The target is the head decoration protein from Azospirillum.

Target sequence: MTPASFSSQTSQPLPSLIAGDFPRVTRLVTIASGAGVLPAGAVLGRIAAGGKFTLSAAASSDGSEAVRAVLAEPVDASLSDVVAVVYLSGEFNAGELTFGAGHSAASAADALRDLSIFL

Starting binder sequence: SEREAEIREEMRLILKVIQNSQKMIRVYQARLKKEPNGPRAKRDRRSVKWLKQNIKDYRARYAELKAML

All structures and binding changes described here were computed, and none was checked by experiment.

## Mutant 1: N54L

The N54L form of the binder was predicted to grip the target less tightly than the starting design. N54, on binder helix 2, only grazed target S11 and Q12. The leucine version could not be placed reliably on the target, so no new contacts were available to explain the drop.

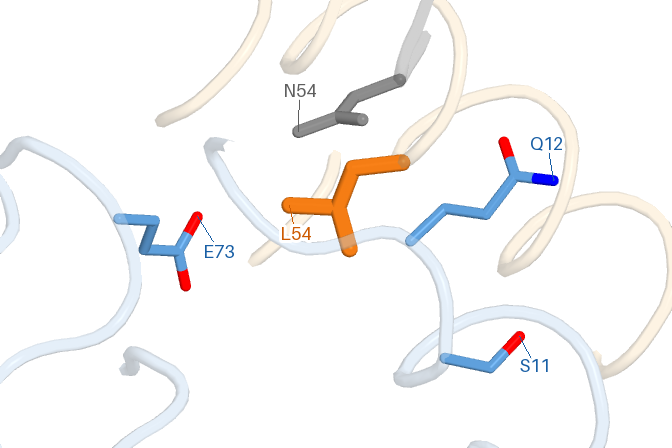
N54L beside target S11, Q12 and E73, with the old side chain in gray, the new one in orange and target residues in blue. Only one of the repeated predictions is pictured each time, with dashes for its possible hydrogen bonds; a bond that most other predictions lack is treated as absent in the text.

## Mutant 2: W50I

W50I appeared to impair modelled binding. The tryptophan, on helix 2, hydrogen-bonded to the backbone of target Q12 and lay against target loop residues P13, L14, A40, E73 and P74. Isoleucine gave no trustworthy complex, perhaps because a short, branched side chain cannot cover the same surface as a flat ring.

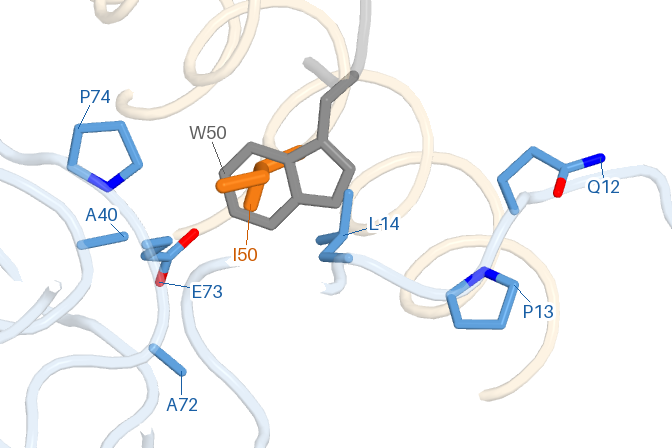
W50I among target Q12, P13, L14, A40, E73 and P74.

## Mutant 3: W50F

Predicted binding under W50F was roughly preserved. Phenylalanine kept target L14, E73 and P74, while giving up P13, A40 and the Q12 hydrogen bond. Set beside the isoleucine result, this suggested that a greasy aromatic face mattered more than that bond. With no clear gain, W50 stayed.

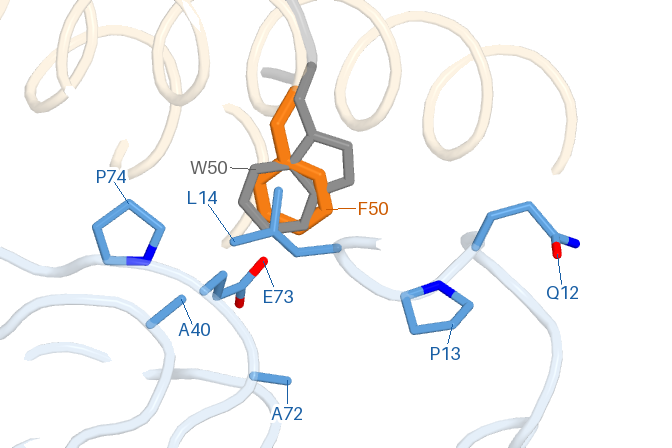
W50F with target Q12, P13, L14, A40, E73 and P74.

## Mutant 4: Y58R

The Y58R form was predicted to hold the target more tightly and became the best design so far. On helix 2, tyrosine had rested against target T10 and S11, hydrogen-bonding to the latter. Arginine instead hydrogen-bonded to T10 and formed a salt bridge with target E73. Pairing a long, positive side chain with that carboxylate probably outweighed the lost contacts, which included the one between binder W50 and target P74.

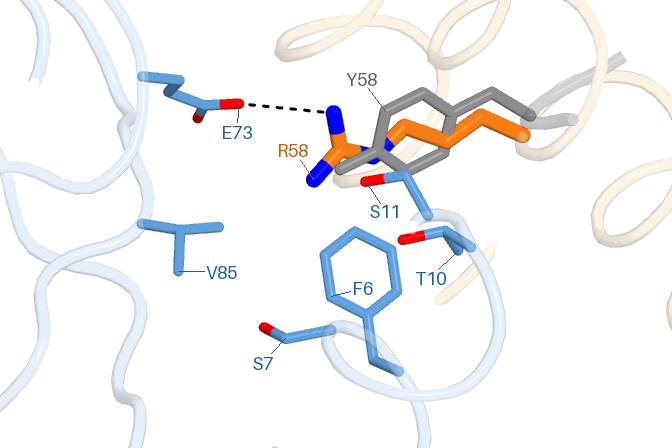
Y58R near target T10, S11 and E73.

## Mutant 5: N20K

N20K appeared to impair computed binding severely. N20, on helix 1, hydrogen-bonded to the backbone of target P74 and sat against target V75 and V82. The lysine mutant had no dependable binding geometry. A compact, neutral amide probably suited this spot beside the target backbone better than a long, charged chain.

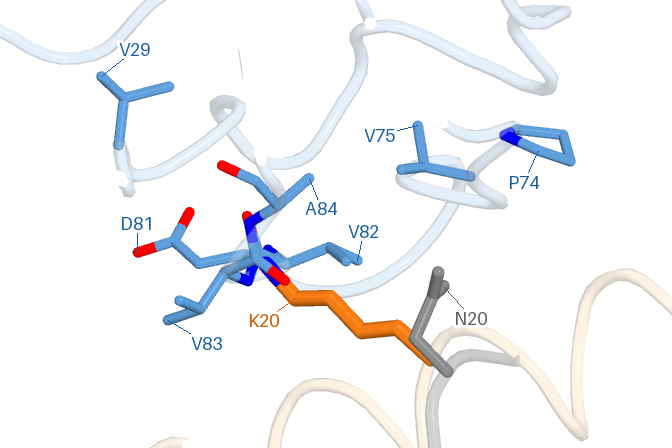
N20K laid onto the earlier design's pose, with target P74, V75, V82 and V83.

## Mutant 6: L13F

Predicted binding under L13F was impaired. Both side chains at this helix 1 position touched target L28, so the ring gained no new partner, and neighboring binder I14 lost its contact with target F6. The extra bulk may have disturbed the local fit.

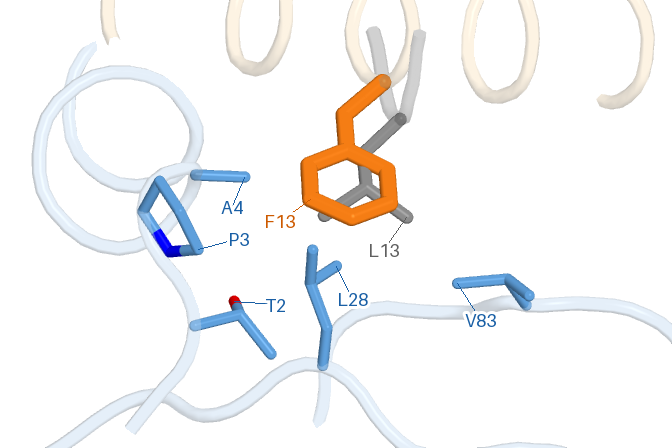
L13F beside target P3, L28 and V83.

## Mutant 7: R58S

The R58S form was predicted to grip far less tightly. It removed the arginine that bonded to target T10 and E73, and no reliable complex emerged. Serine can make hydrogen bonds, but it is uncharged and presumably too short to connect those two partners.

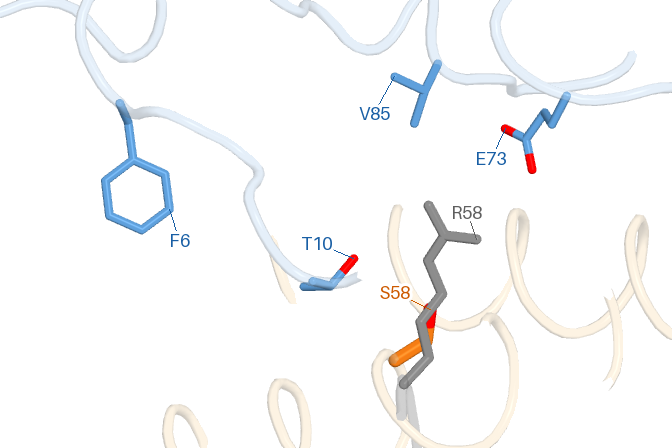
R58S with target F6, T10, E73 and V85.

## Mutant 8: R58V

R58V also appeared to impair modelled binding badly, leaving the binder's placement uncertain. A valine side chain can supply neither the hydrogen bond to target T10 nor the salt bridge to E73. With both small replacements failing, reach and charge looked like the useful properties, and R58 stayed.

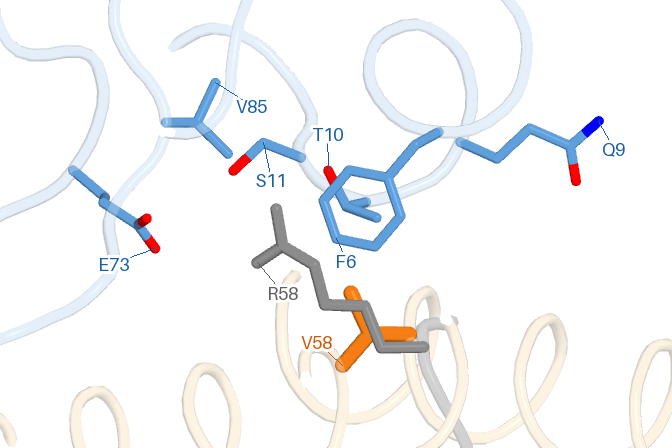
R58V near target T10, S11 and E73.

## Mutant 9: N54L with R58 present

Predicted binding under N54L was greatly improved this time, making Y58R+N54L the best design so far. Asparagine had only brushed target T10, S11 and E73, whereas leucine settled against E73. Elsewhere, binder M24 gained target V37 and binder W50 gained target A40. Binder N20 moved its hydrogen bond from the backbone of target P74 to that of V83 and let go of V82.

The same edit had hurt in mutant 1, and the backgrounds differed only at binder position 58, one helical turn away. Possibly arginine held target E73 where leucine could fit against it, while also compensating its charge.

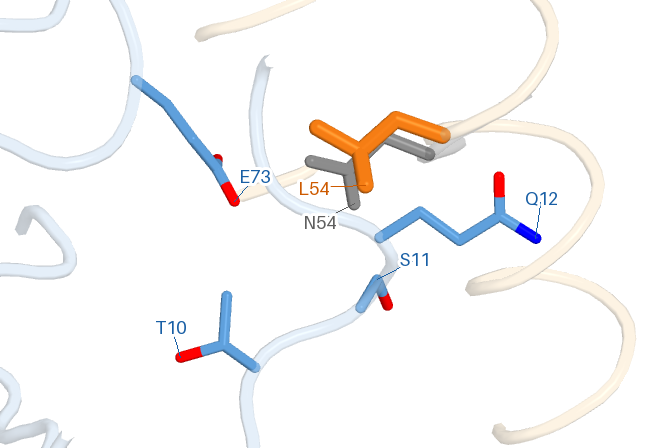
N54L with target T10, S11, Q12 and E73.

## Mutant 10: W50H

The W50H form was expected to hold the target less tightly. Histidine hydrogen-bonded to the backbones of target Q12 and L14 and still touched P13 and L14, but no longer reached A40, E73 or P74. Binder M24 also lost target V37. New hydrogen bonds elsewhere, including binder S21 to target E73, did not compensate, again suggesting that position 50 needed broad nonpolar coverage.

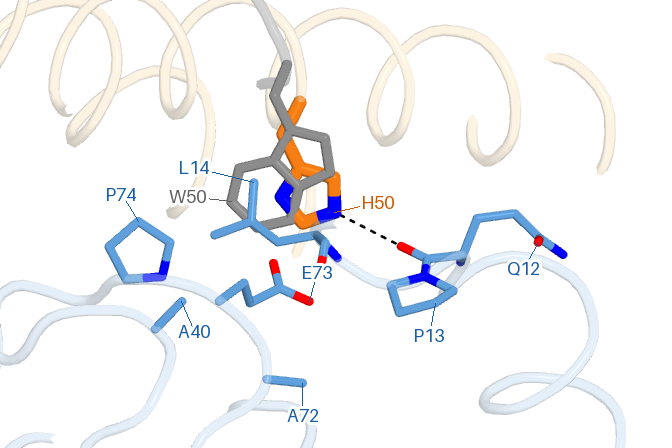
W50H among target Q12, P13, L14, A40, E73 and P74.

## Mutant 11: N20F

N20F appeared to weaken computed binding sharply. Asparagine had touched target V75 and hydrogen-bonded to the V83 backbone, while phenylalanine yielded no credible placement. Although the nearby target valines are hydrophobic, the ring, like lysine earlier, was probably too large, and it could not replace the hydrogen bond.

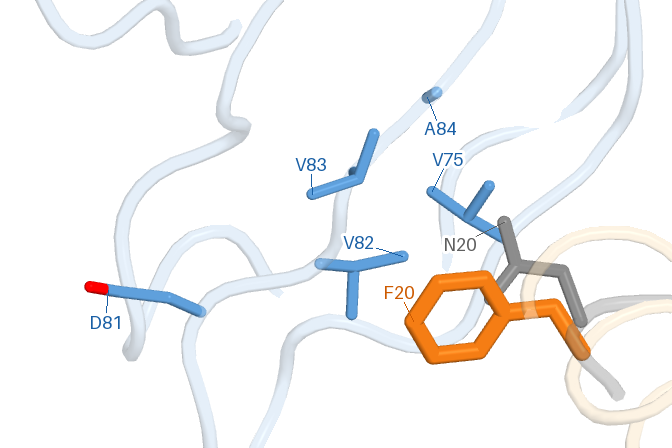
N20F laid onto the earlier design's pose, with target V75, V82 and V83.

## Mutant 12: K16L+V17L

Predicted binding under K16L+V17L was improved, and both helix 1 edits joined the best design so far. K16 had only skimmed target V83, and L16 made no lasting target contact. L17 kept valine's contacts with target F6 and V85 and added L28. Fuller packing of that hydrophobic patch is a plausible explanation, but neither edit was tested alone, so the credit belongs to the pair.

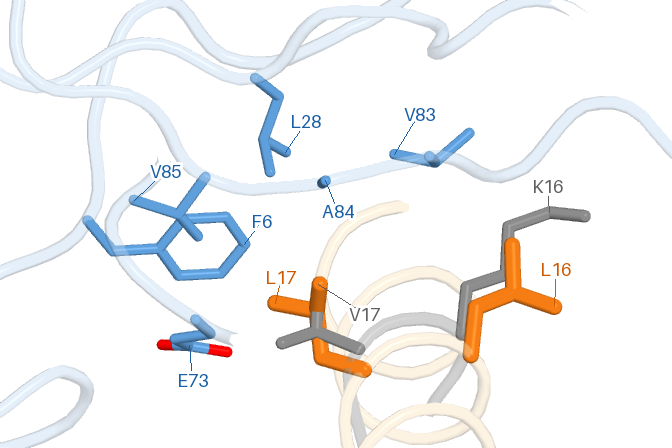
K16L+V17L beside target F6, L28, V83 and V85.

## Mutant 13: W50S

The W50S form was predicted to grip less tightly. Tryptophan's spread across the target loops shrank to a glancing contact with L14, and its hydrogen bond to target Q12 disappeared. Binder R43 gained a hydrogen bond to the backbone of target A40, apparently too little to replace the ring.

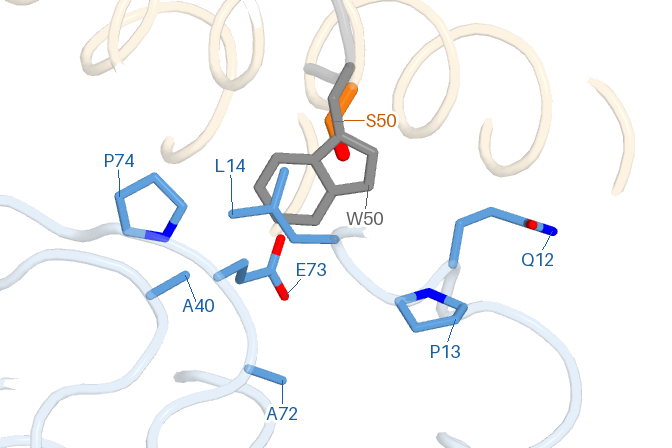
W50S with target Q12, P13, L14, A40, E73 and P74.

## Mutant 14: L51K

L51K appeared to impair modelled binding heavily. On helix 2, lysine kept leucine's contact with target P74 and added a salt bridge to E73. However, binder R43 lost its salt bridge to target E96, and binder W50 lost target A40. Since E73 already had a partner in binder R58, a second positive charge may not have repaid the cost of partly leaving water.

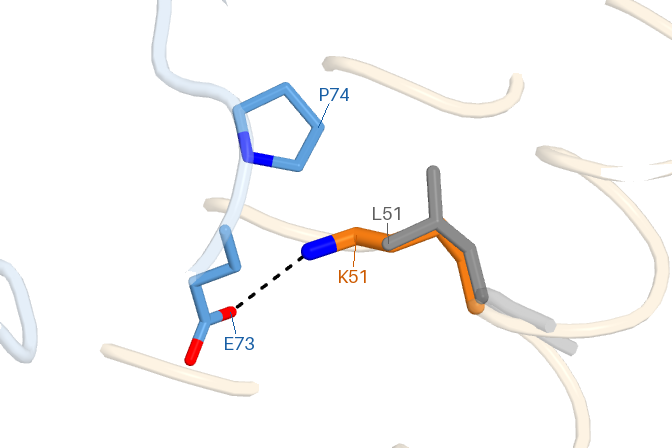
L51K next to target E73 and P74.

## Mutant 15: M24Y

Predicted binding under M24Y was strongly impaired. The helix 1 methionine had nestled among target V37, P74, V75 and D76. Tyrosine kept P74 and V75 and hydrogen-bonded to the V75 and D76 backbones, but lost V37. Binder K23 and Y28 also lost their packing against target D76 and P74, respectively. The rigid ring may have nudged the helix off a loop that flexible methionine could follow.

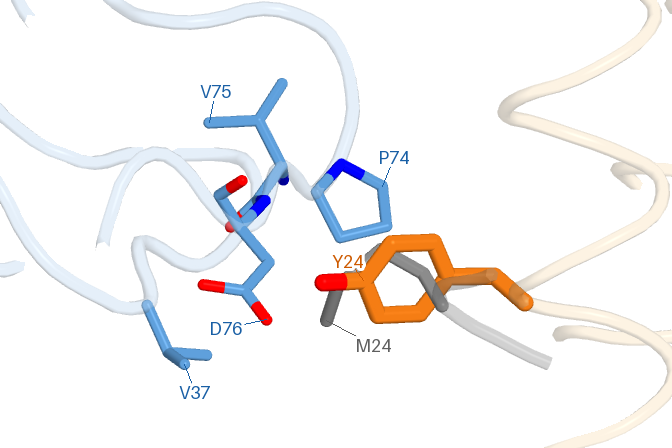
M24Y among target V37, P74, V75 and D76.

## Mutant 16: L17M+L51K

The L17M+L51K form was computed to hold the target far less tightly. The original leucines had covered target F6, L28 and V85 from position 17, and P74 from position 51. The double mutant could not be positioned with confidence. L51K had been very damaging alone and could account for this, leaving the effect of L17M unknown.

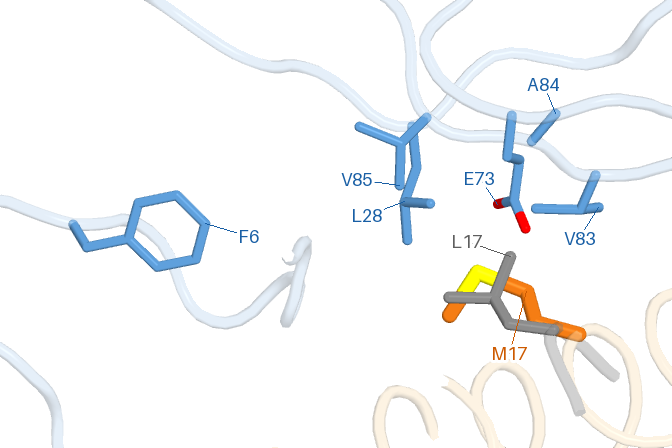
L17M with target F6, L28 and V85.

## Mutant 17: E6R+Y28R

E6R+Y28R appeared to reduce predicted binding. On helix 1, E6 had scarcely reached target M1 and R6 found no stable partner, while R28 touched target P74 as tyrosine had. Binder M24 lost target V37, binder W50 lost target A40, and the binder N20 hydrogen bond returned to target P74. These shifts hinted at a poorer overall fit, but neither edit could be singled out.

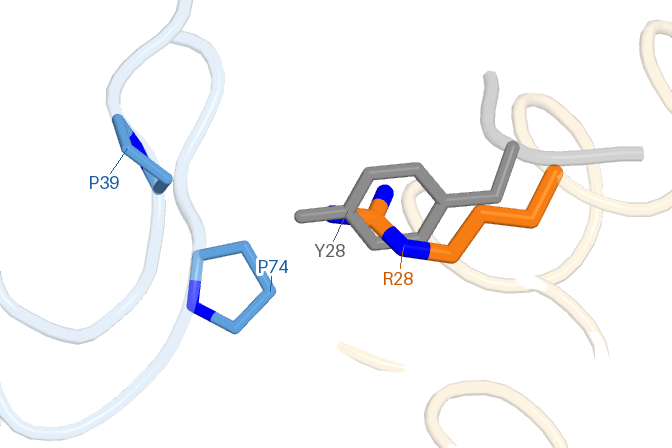
Y28R beside target P39 and P74.

## Mutant 18: S47F+W50F

Modelled binding under S47F+W50F was impaired. On helix 2, S47 had no persistent contact, whereas F47 reached target L14, P39, A40 and P74. F50 kept only target L14, E73 and P74. Among other shifts, binder R43 lost its salt bridge to target E96, and binder M24 lost target V37. The added ring may have crowded the site, although W50F had proved neutral only in an earlier background.

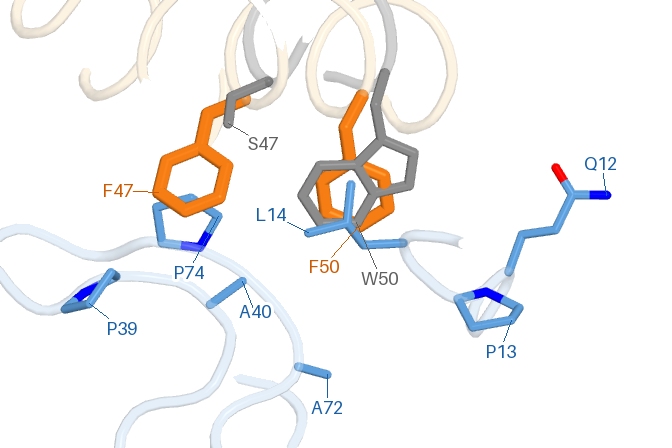
S47F+W50F with target L14, P39, A40 and P74.

## Mutant 19: I14Y+L51W

The I14Y+L51W form was predicted to grip much less tightly. Neither larger side chain found a new partner: position 14 on helix 1 still met target F6, and position 51 still met target P74. Binder W50 traded target A40 and E73 for Q12 and P15, and binder M24 lost target V37. Added bulk probably displaced existing packing, though either edit could have been responsible.

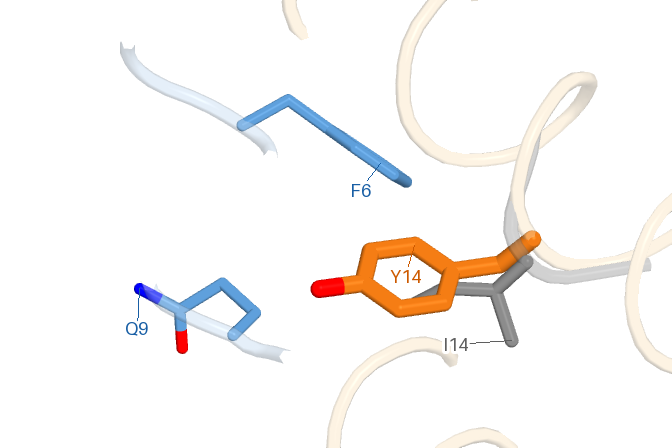
I14Y near target F6 and Q9.

## The overall best design

The best design was mutant 12, carrying K16L+V17L+N54L+Y58R. It was predicted to bind far better than the start, and its interface was modelled with confidence.

Final sequence: SEREAEIREEMRLILLLIQNSQKMIRVYQARLKKEPNGPRAKRDRRSVKWLKQLIKDRRARYAELKAML

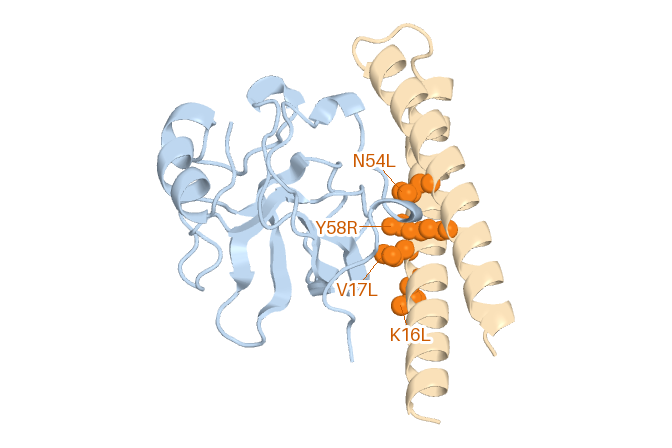
The whole final complex, with the target in pale blue, the binder in pale orange and the side chains changed by K16L+V17L+N54L+Y58R as orange spheres.

## What this target wants from a binder

On binder helix 1, the predictions favored aliphatic side chains at 13, 14 and 17 against the hydrophobic patch of target F6, L28 and V85. They also favored a small amide at 20 to bond with the target backbone, and flexible methionine at 24 against target V37 and the P74 to D76 loop.

On helix 2, they favored a broad, hydrophobic aromatic at 50, leucine at 51 against target P74, and leucine at 54 together with arginine at 58 around target E73. Leucine at 54 helped only with that arginine present. Further salt bridges in the final model joined binder K23 to target D76, and binder R43 and R46 to target E96, though those positions were never varied.

The predictions argued against small residues at 58, lysine at 20 or 51, aromatic rings at 13, 20 or 24, and isoleucine, serine or histidine at 50. An extra hydrogen bond or salt bridge was usually a poor trade when it disturbed the surrounding packing.